# Fitting a minibinder to a polyketide cyclase

The site on this bacterial polyketide cyclase poses a mixed chemical problem. A helix displays aromatic and aliphatic side chains among charged ones, while nearby strands and loops offer polar backbone groups. A binder must cover the greasy surface without depriving those polar groups of partners. The structures and binding changes described here all come from computer prediction, with no laboratory measurement.

The target sequence: MATIYKEFIVEADASRVWDALRDFGAVHTRLAPGFLTGCELDGKGARIVSFANGLVARELLVGIDEANSRLAYTVTGGKASHHHASAQVFALGEGRSRFVWITDVLPDELAAYIEPMMVQGGVAMKKTLEAAG

The starting binder, 75 residues long: DSAFDFDFDSPEARQAFIDMARHYYGVGDDPEAVRRFMRSYYDDIARLLRDGDLSAEERRFLRRFRRALRRALDQ

Folding the sequences together gives this model.
Amino acid sequence: MATIYKEFIVEADASRVWDALRDFGAVHTRLAPGFLTGCELDGKGARIVSFANGLVARELLVGIDEANSRLAYTVTGGKASHHHASAQVFALGEGRSRFVWITDVLPDELAAYIEPMMVQGGVAMKKTLEAAG
Amino acid sequence: DSAFDFDFDSPEARQAFIDMARHYYGVGDDPEAVRRFMRSYYDDIARLLRDGDLSAEERRFLRRFRRALRRALDQ
């Protein structure tokens, strides 16, 4: 299993960052507009996410942990035998947050192709979240 | 190991880019759809390298990844 770990500082309060992250159906507007172009809830616990590059992914909600500001989801319908992800927000005080995004994937070689998408997503999320604050 | 250790220069890496586009992201077997995805991905990475707030390690990784995408597109 390969694990991709991304973290970055967001110049915004943790409560504002979490409020955007936990809004599962609004990822394309509140988190990563431009990187994502659409999001529809499928009525079965998943979001169908459209990327600017034409990809579509199904992300099944695994959990919203309000106490720990942690969202977990599984990407389904691709060729990965395992593709699970989580995002968690940590307060740093002074209007700053630490955003931690982790993806676990099998088979291992897929990590190299997923990570560039996560770098793109992280840049878009940081920009969007800081502009909203 | 981490994606930063991945060898993008191997024939296996080039085939993996093609397989990733066709099967992992659901682009399908249409060669033109695969090429459009790979070009879009290449352009996104180029934009990120130009404008992104990237660590030195991320920048090195993305340069290698973009080069491998270019080689795969040239096939």
């Amino acid at each position: 299993m390969a694990t991709i770990y991304k973290e970055f500082i967001v110049e915004a309060d943790a409560s504002r960052v979490w409020d955007a992250l936990r809004d599962f159906g609004a990822v394309h507007t509140r988190l990563a507009p431009g990187f994502l172009t659409g999001c529809e809830l499928d009525g079965k616990g998943a979001r169908i996410v459209s990327f600017a590059n034409g990809l579509v992914a199904r992300e099944l909600l695994v959990g919203i942990d309000e106490a720990n500001s942690r969202l977990a989801y599984t990407v389904t319908g691709g060729k990965a035998s395992h593709h699970h992800a989580s995002a968690q927000v940590f307060a740093l005080g002074e209007g700053r947050s630490r955003f931690v995004w982790i993806t676990d994937v099998l088979p291992d070689e897929l990590a190299a192709y997923i990570e560039p998408m996560m770098v793109q997503g992280g840049v878009a999320m940081k920009k969007t979240l800081e502009a909203a604050g | 190991d981490s994606a930063f250790d991945f060898d993008f220069d191997s024939p296996e890496a080039r085939q993996a880019f093609i397989d990733m586009a066709r099967h992992y992201y659901g682009v399908g077997d249409d060669p033109e759809a695969v090429r459009r995805f790979m070009r879009s991905y290449y352009d996104d990475i180029a934009r990120l390298l130009r404008d992104g707030d990237l660590s030195a390690e991320e920048r090195r990784f993305l340069r290698r990844f973009r080069r491998a995408l270019r080689r795969a597109l040239d096939q």

Each design mutates the template, meaning the best binder so far, and is compared with it. Mutated positions always belong to the binder, and the residues they touch belong to the target.

## 1. Positions 17, 22 and 40

The mutations are F to M at position 17, R to S at 22 and S to A at 40. In the first helix, F17 packs on target Y113 and R22 has no steady partner; in the second, S40 grazes N53.

Predicted binding is greatly improved, and this becomes the template. M17 keeps the Y113 contact, S22 meets K79 and A40 packs on N53. Removing a positive charge near the target's lysine may help, though no mutation is tested alone.

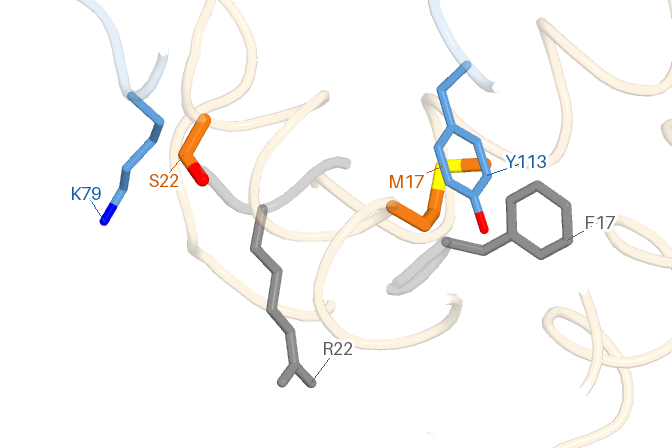
F to M at 17 and R to S at 22 with target Y113 and K79, showing old side chains in gray, new ones in orange and target residues in blue. Only one of the repeated predictions is pictured each time, with dashes for its possible hydrogen bonds; the text counts only contacts that most of the models share.

## 2. Positions 37, 52 and 62

Here F becomes Q at position 37, G becomes A at 52 and L becomes M at 62. F37 covers target N53 and L55, loop residue G52 brushes V123, and L62 in the third helix rests on P116.

The design is predicted to bind worse. The binder docks differently, with M62 on target L60, Q37 grazing R70 and A52 near K44 and G45. Losing the aromatic ring at 37 could loosen the original arrangement.

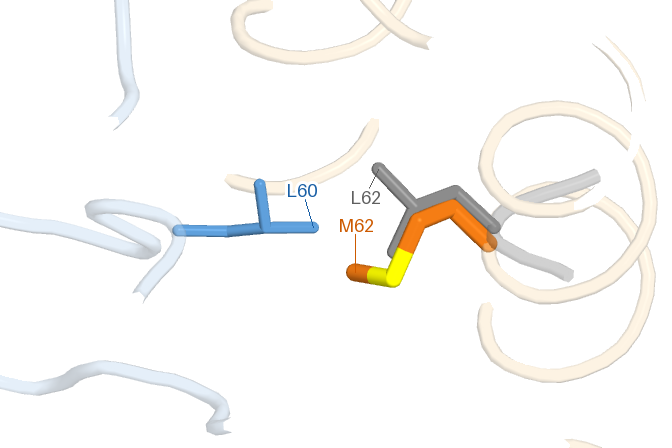
L to M at 62 beside target L60, with the old binder laid onto the new pose.

## 3. Positions 4, 25 and 41

This design changes F to D at position 4, Y to S at 25 and Y to E at 41. F4 lacks a steady contact, and Y25 packs and pairs backbones with target V56. Y41 covers P116 and M117 while hydrogen-bonding to the backbone of Y113 and M117.

The modelled interface deteriorates sharply. E41 bonds to N53 and Q120 instead, S25 only skims V56, and D4 sits near the like-charged E115. Charge repulsion and the loss of tyrosine's combined packing and bonding are plausible causes.

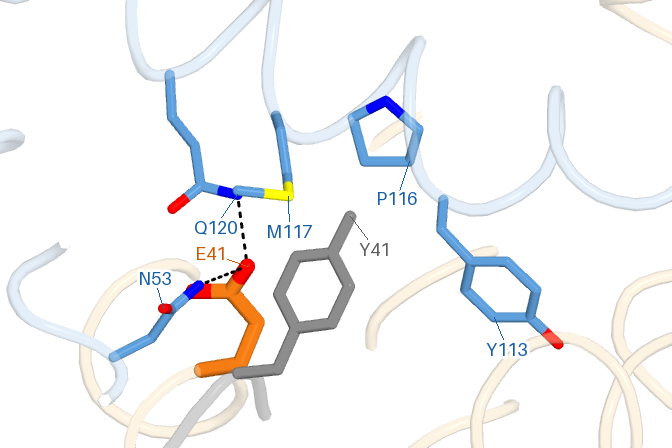
Y to E at 41 among target N53, Y113, P116, M117 and Q120.

## 4. Positions 16 and 23

In the first helix, A becomes G at position 16 and H becomes F at 23. A16 packs on target E109 and Y113. H23 nestles against G78, K79, A80 and H83, hydrogen-bonding to H83 and the backbone of K79 and A80.

Predicted binding is reduced. F23 retains only packing on K79, and G16 hardly reaches Y113. Phenylalanine has no ring nitrogens for hydrogen bonding, and glycine tends to destabilize helices, so either could contribute.

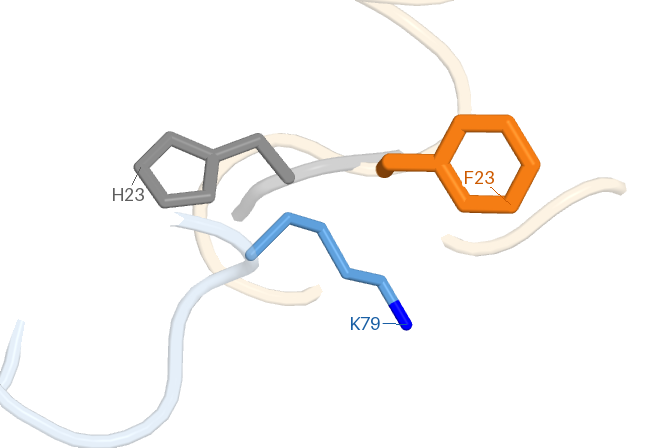
H to F at 23 beside target K79, with the old binder laid onto the new pose.

## 5. Positions 13 and 65

Lysine enters twice: A to K at position 13 and F to K at 65. The backbone of A13 hydrogen-bonds to target Y113, and F65 packs on Y113 and P116.

A much weaker binder is expected, and the prediction finds no reliable docking arrangement. New contacts cannot be read, but long, charged side chains probably suit this nonpolar patch poorly.

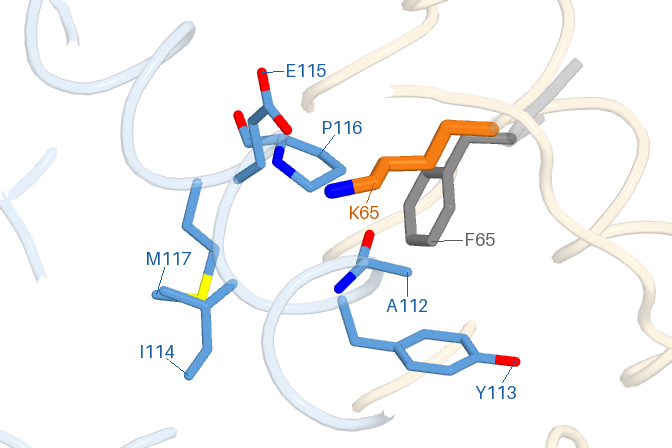
F to K at 65 near target Y113 and P116, with the variant laid onto the earlier design's pose.

## 6. Positions 1, 4, 25 and 61

The mutations are D to S at position 1, F to Y at 4, Y to S at 25 and F to L at 61. D1 and F4 have no steady partners, Y25 lies along target V56, and F61 covers E115 and P116.

This design is superior by the score and becomes the template. S25 keeps the backbone pairing and adds a hydrogen bond to the V56 backbone, Y4 and L61 pack on E115, and S1 brushes A2, D108 and A111. Shedding negative charge near an acidic surface may help. Serine at 25 is evidently tolerated, which points toward the other mutations in design 3.

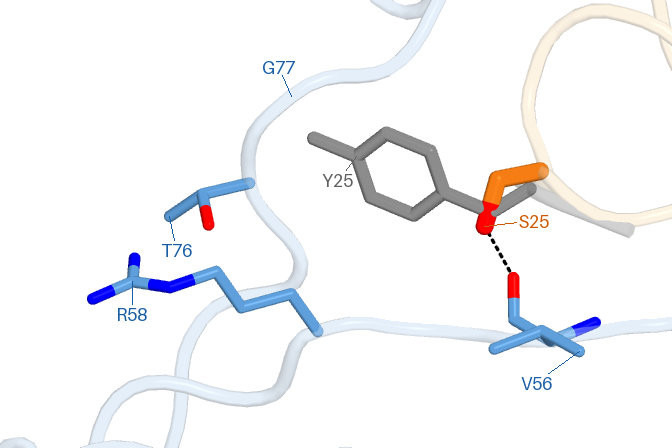
Y to S at 25 with target V56, R58, T76 and G77.

## 7. Positions 1, 16, 44 and 65

Now S returns to D at position 1, with A to G at 16, D to M at 44 and F to V at 65. S1 grazes target D108 and its surroundings, A16 touches Y113, D44 hydrogen-bonds to Q120, and F65 spans Y113 and P116.

The modelled interface deteriorates. D1 pairs backbones with target M1, but G16 makes only faint contacts, M44 packs on Q120 without bonding, and V65 misses P116. Thinner packing around the target helix is a likely cost.

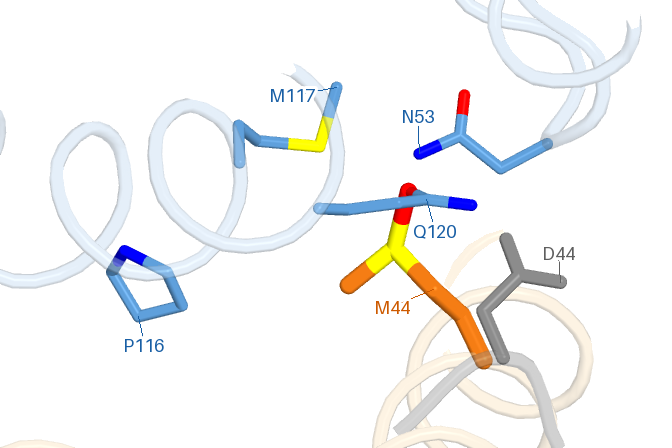
D to M at 44 near target N53, P116, M117 and Q120.

## 8. Positions 1, 8, 22 and 40

This design takes S to R at position 1, F to L at 8, S to Y at 22 and A to S at 40. S1 makes light contacts, loop residue F8 packs on target A112 and Y113, S22 on K79, and A40 on N53.

It is predicted to bind far worse. Y22 still meets K79, but R1 finds no partner, and L8 and S40 scarcely reach theirs. Leucine may be too short to replace the ring at 8.

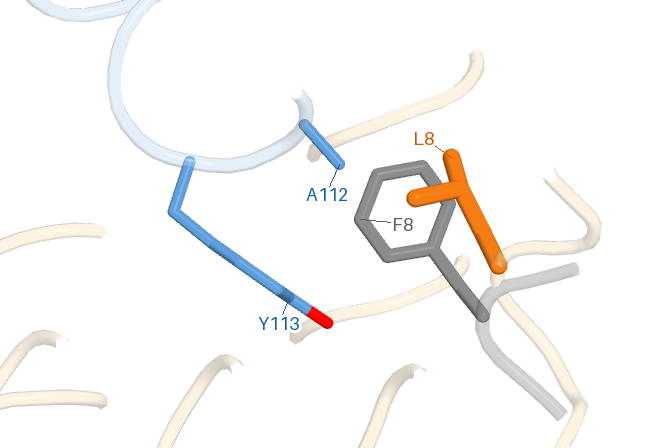
F to L at 8 beside target A112 and Y113.

## 9. Positions 6, 25, 38 and 44

The changes are F to Y at position 6, S to G at 25, M to L at 38 and D to M at 44. F6 lies across target E109, A112 and Y113. S25 bonds to V56 and D44 to Q120, while M38 has no steady contact.

The result is inferior by the score. Y6 keeps only A112, G25 keeps only the backbone pairing, M44 merely packs on Q120, and L38 stays out of contact. Lost hydrogen bonds and reduced packing may both matter.

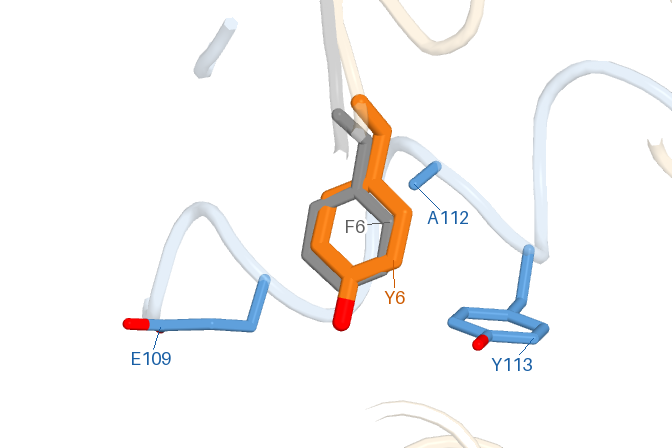
F to Y at 6 with target E109, A112 and Y113.

## 10. Positions 16 and 23

A to G at position 16 and H to F at 23 return on the current template. A16 rests on target Y113, and H23 bonds to K79, A80 and H83 while also touching L110.

Predicted binding is again reduced. F23 lies on G77, G78 and K79 without hydrogen bonds, and G16 only brushes Y113. This echoes design 4 without separating the mutations.

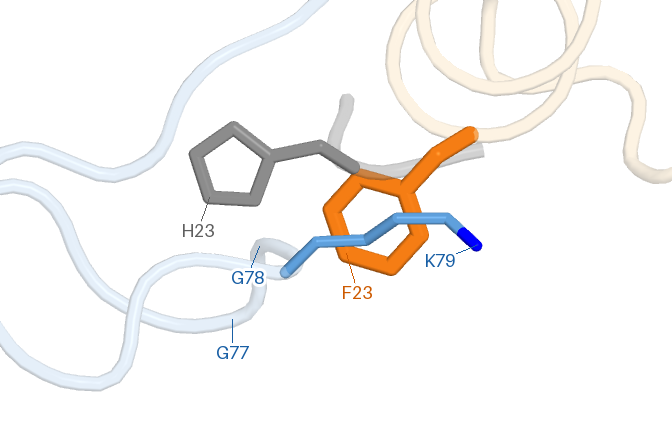
H to F at 23 near target G77, G78 and K79, with the old binder laid onto the new pose.

## 11. Positions 3, 8, 24 and 58

Here A becomes Q at position 3, F becomes M at 8, Y becomes H at 24 and E becomes D at 58. A3 touches target A112 and E115, and F8 touches A112 and Y113. Y24 covers F51, L55, V56 and A57, and E58 forms a salt bridge with K6.

This is expected to be a weaker binder. Q3 and M8 make only glancing contacts, and H24 keeps just L55. D58 preserves the salt bridge but approaches the like-charged E115. Reduced nonpolar coverage probably contributes.

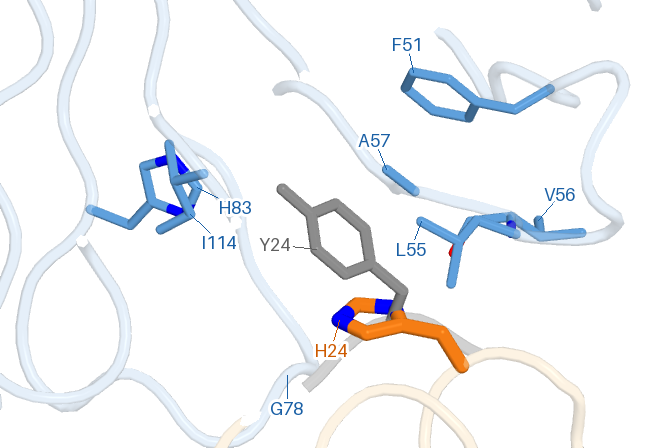
Y to H at 24 among target residues including F51, L55, V56 and A57.

## 12. Positions 13, 16 and 62

The side chains grow: A to V at position 13, A to L at 16 and L to F at 62. Both alanines adjoin target Y113, and L62 packs on P116 and V119.

Predicted binding is severely reduced, with no trustworthy placement of the binder. Crowding against the target helix is a reasonable guess, though there are no contacts to confirm it.

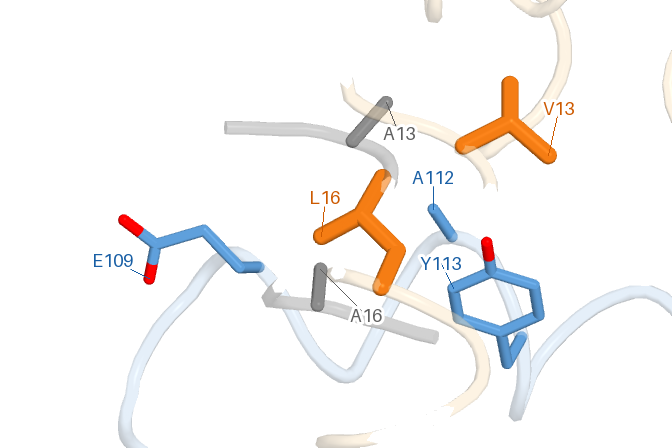
A to V at 13 and A to L at 16 near target E109, A112 and Y113.

## 13. Positions 2 and 20

The mutations are S to P at position 2 and M to F at 20. S2 skims target E115, while M20, in the first helix, packs on Y113, I114 and M117.

The modelled interface improves, making this the template. P2 packs on target I4 and A111, and F20 keeps methionine's partners. Proline may steady the binder's tail, and a rigid ring may fill the hydrophobic patch better; their shares are unknown.

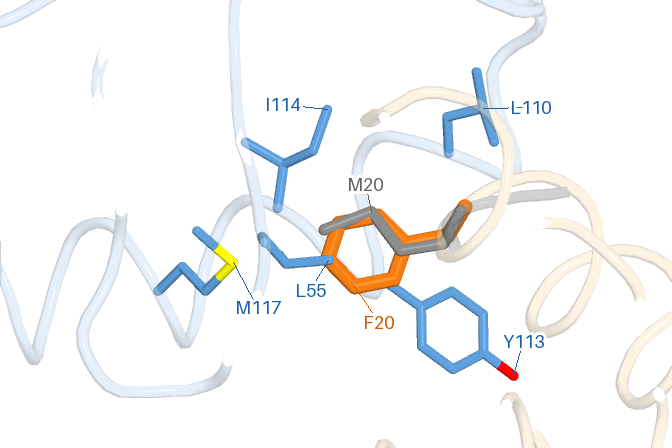
M to F at 20 among target L55, L110, Y113, I114 and M117.

## 14. Positions 6 and 23

This design pairs F to Y at position 6 with H to F at 23. F6 covers target E109, A112 and Y113, and H23 bonds to K79, A80 and H83.

It is predicted to bind worse. Y6 keeps the same partners, whereas F23 only packs on G78 and K79. Histidine's missing hydrogen bonds are the likelier cause, consistent with designs 4 and 10.

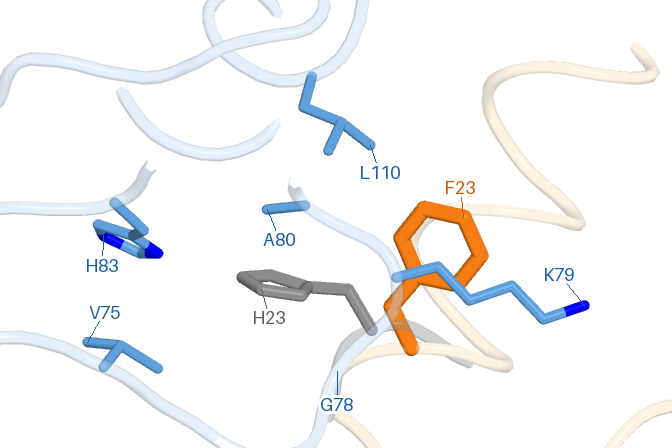
H to F at 23 with target residues including G78, K79, A80 and H83.

## 15. Positions 13 and 44

A becomes Y at position 13, and D becomes M at 44. A13 bonds through its backbone to target Y113, while D44 now only grazes N53 and Q120.

The design is far inferior by the score. Y13 keeps that bond and adds packing on E109 and A112, and M44 packs on Q120. However, binder P2 loses target A111, and binder A3 loses A112 and P116. The bulky ring may displace the tail.

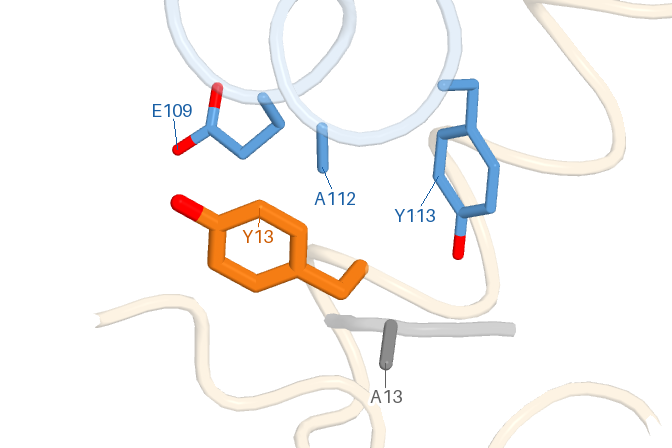
A to Y at 13 beside target E109, A112 and Y113.

## 16. Positions 62 and 65

In the third helix, L becomes E at position 62 and F becomes Y at 65. L62 packs on target P116 and V119, and F65 on Y113 and P116.

The modelled interface deteriorates markedly. Both replacements keep their partners, but binder Y41 loses its bond to Y113 and its packing on P116. Burying a carboxylate and a hydroxyl here is probably costly.

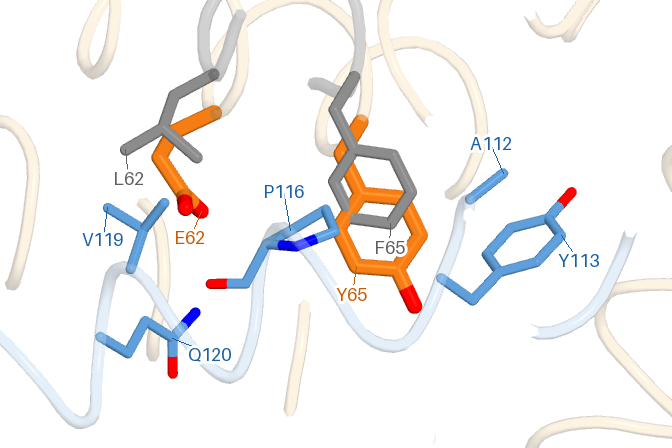
L to E at 62 and F to Y at 65 near target Y113, P116 and V119.

## 17. Positions 8, 13 and 58

The mutations are F to N at position 8, A to L at 13 and E to D at 58. F8 packs on target A112 and Y113, A13 bonds to Y113, and E58 pairs with K6.

A weaker binder is expected. N8 loses steady contact, although L13 keeps its backbone bond and packs on Y113, and D58 holds the salt bridge. The binder's tail also sheds contacts, perhaps reflecting the lost ring at 8 or added bulk at 13.

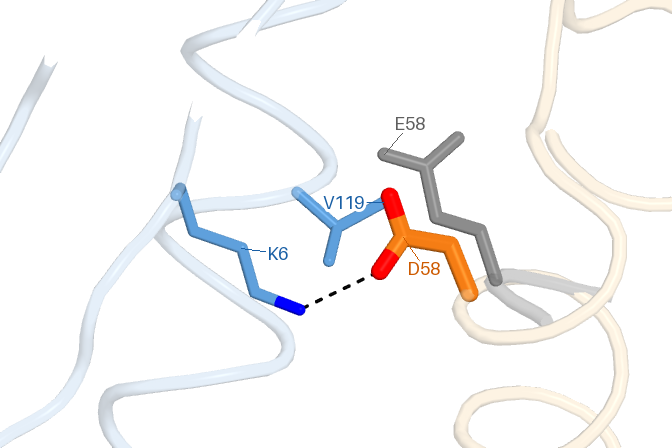
E to D at 58 with target K6 and V119.

## What the predictions favor

Design 13, which carries forward the mutations of designs 1 and 6, is the best overall. Its modelled interface is confident, and its predicted binding is greatly improved over the start.

Its sequence: SPAYDFDFDSPEARQAMIDFASHYSGVGDDPEAVRRFMRAYYDDIARLLRDGDLSAEERRLLRRFRRALRRALDQ

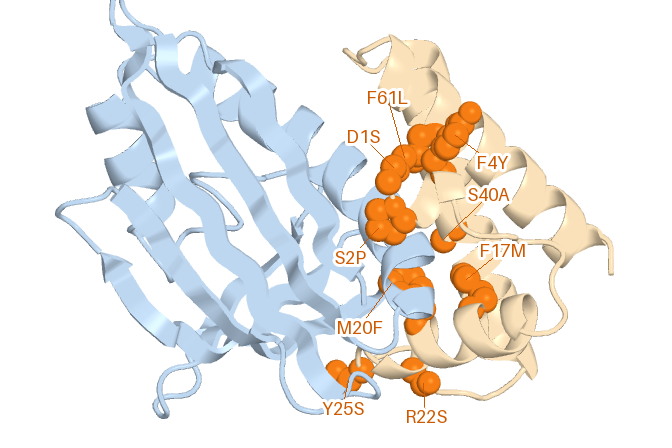
The final complex, with the target pale blue, the binder pale orange and side chains that differ from the start as orange spheres.

Mutations always came in groups, so individual preferences are inferences. The predictions favor a hydrophobic cover over target A112, Y113, P116, M117 and V119, supplied by binder F6, F8, M17, F20, L61, L62 and F65. Binder Y41 adds a ring that both packs and bonds to the target backbone, while alanines at 13 and 16 seem to suit the close approach to the target helix.

Around that core, the favored binder residues are H23 for hydrogen bonds to the target's K79 loop and H83, Y24 and F37 for packing near target L55, and S25 for bonding to V56. Binder E58 supplies a salt bridge to target K6, and an uncharged tail containing P2 and A3 lies along the target helix.

The predictions argue against charged side chains at binder positions 41, 62 and 65, acids near target E115, bulk at 13, glycine at 16, and giving up either the aromatic ring at 8 or the hydrogen-bonding ring at 23.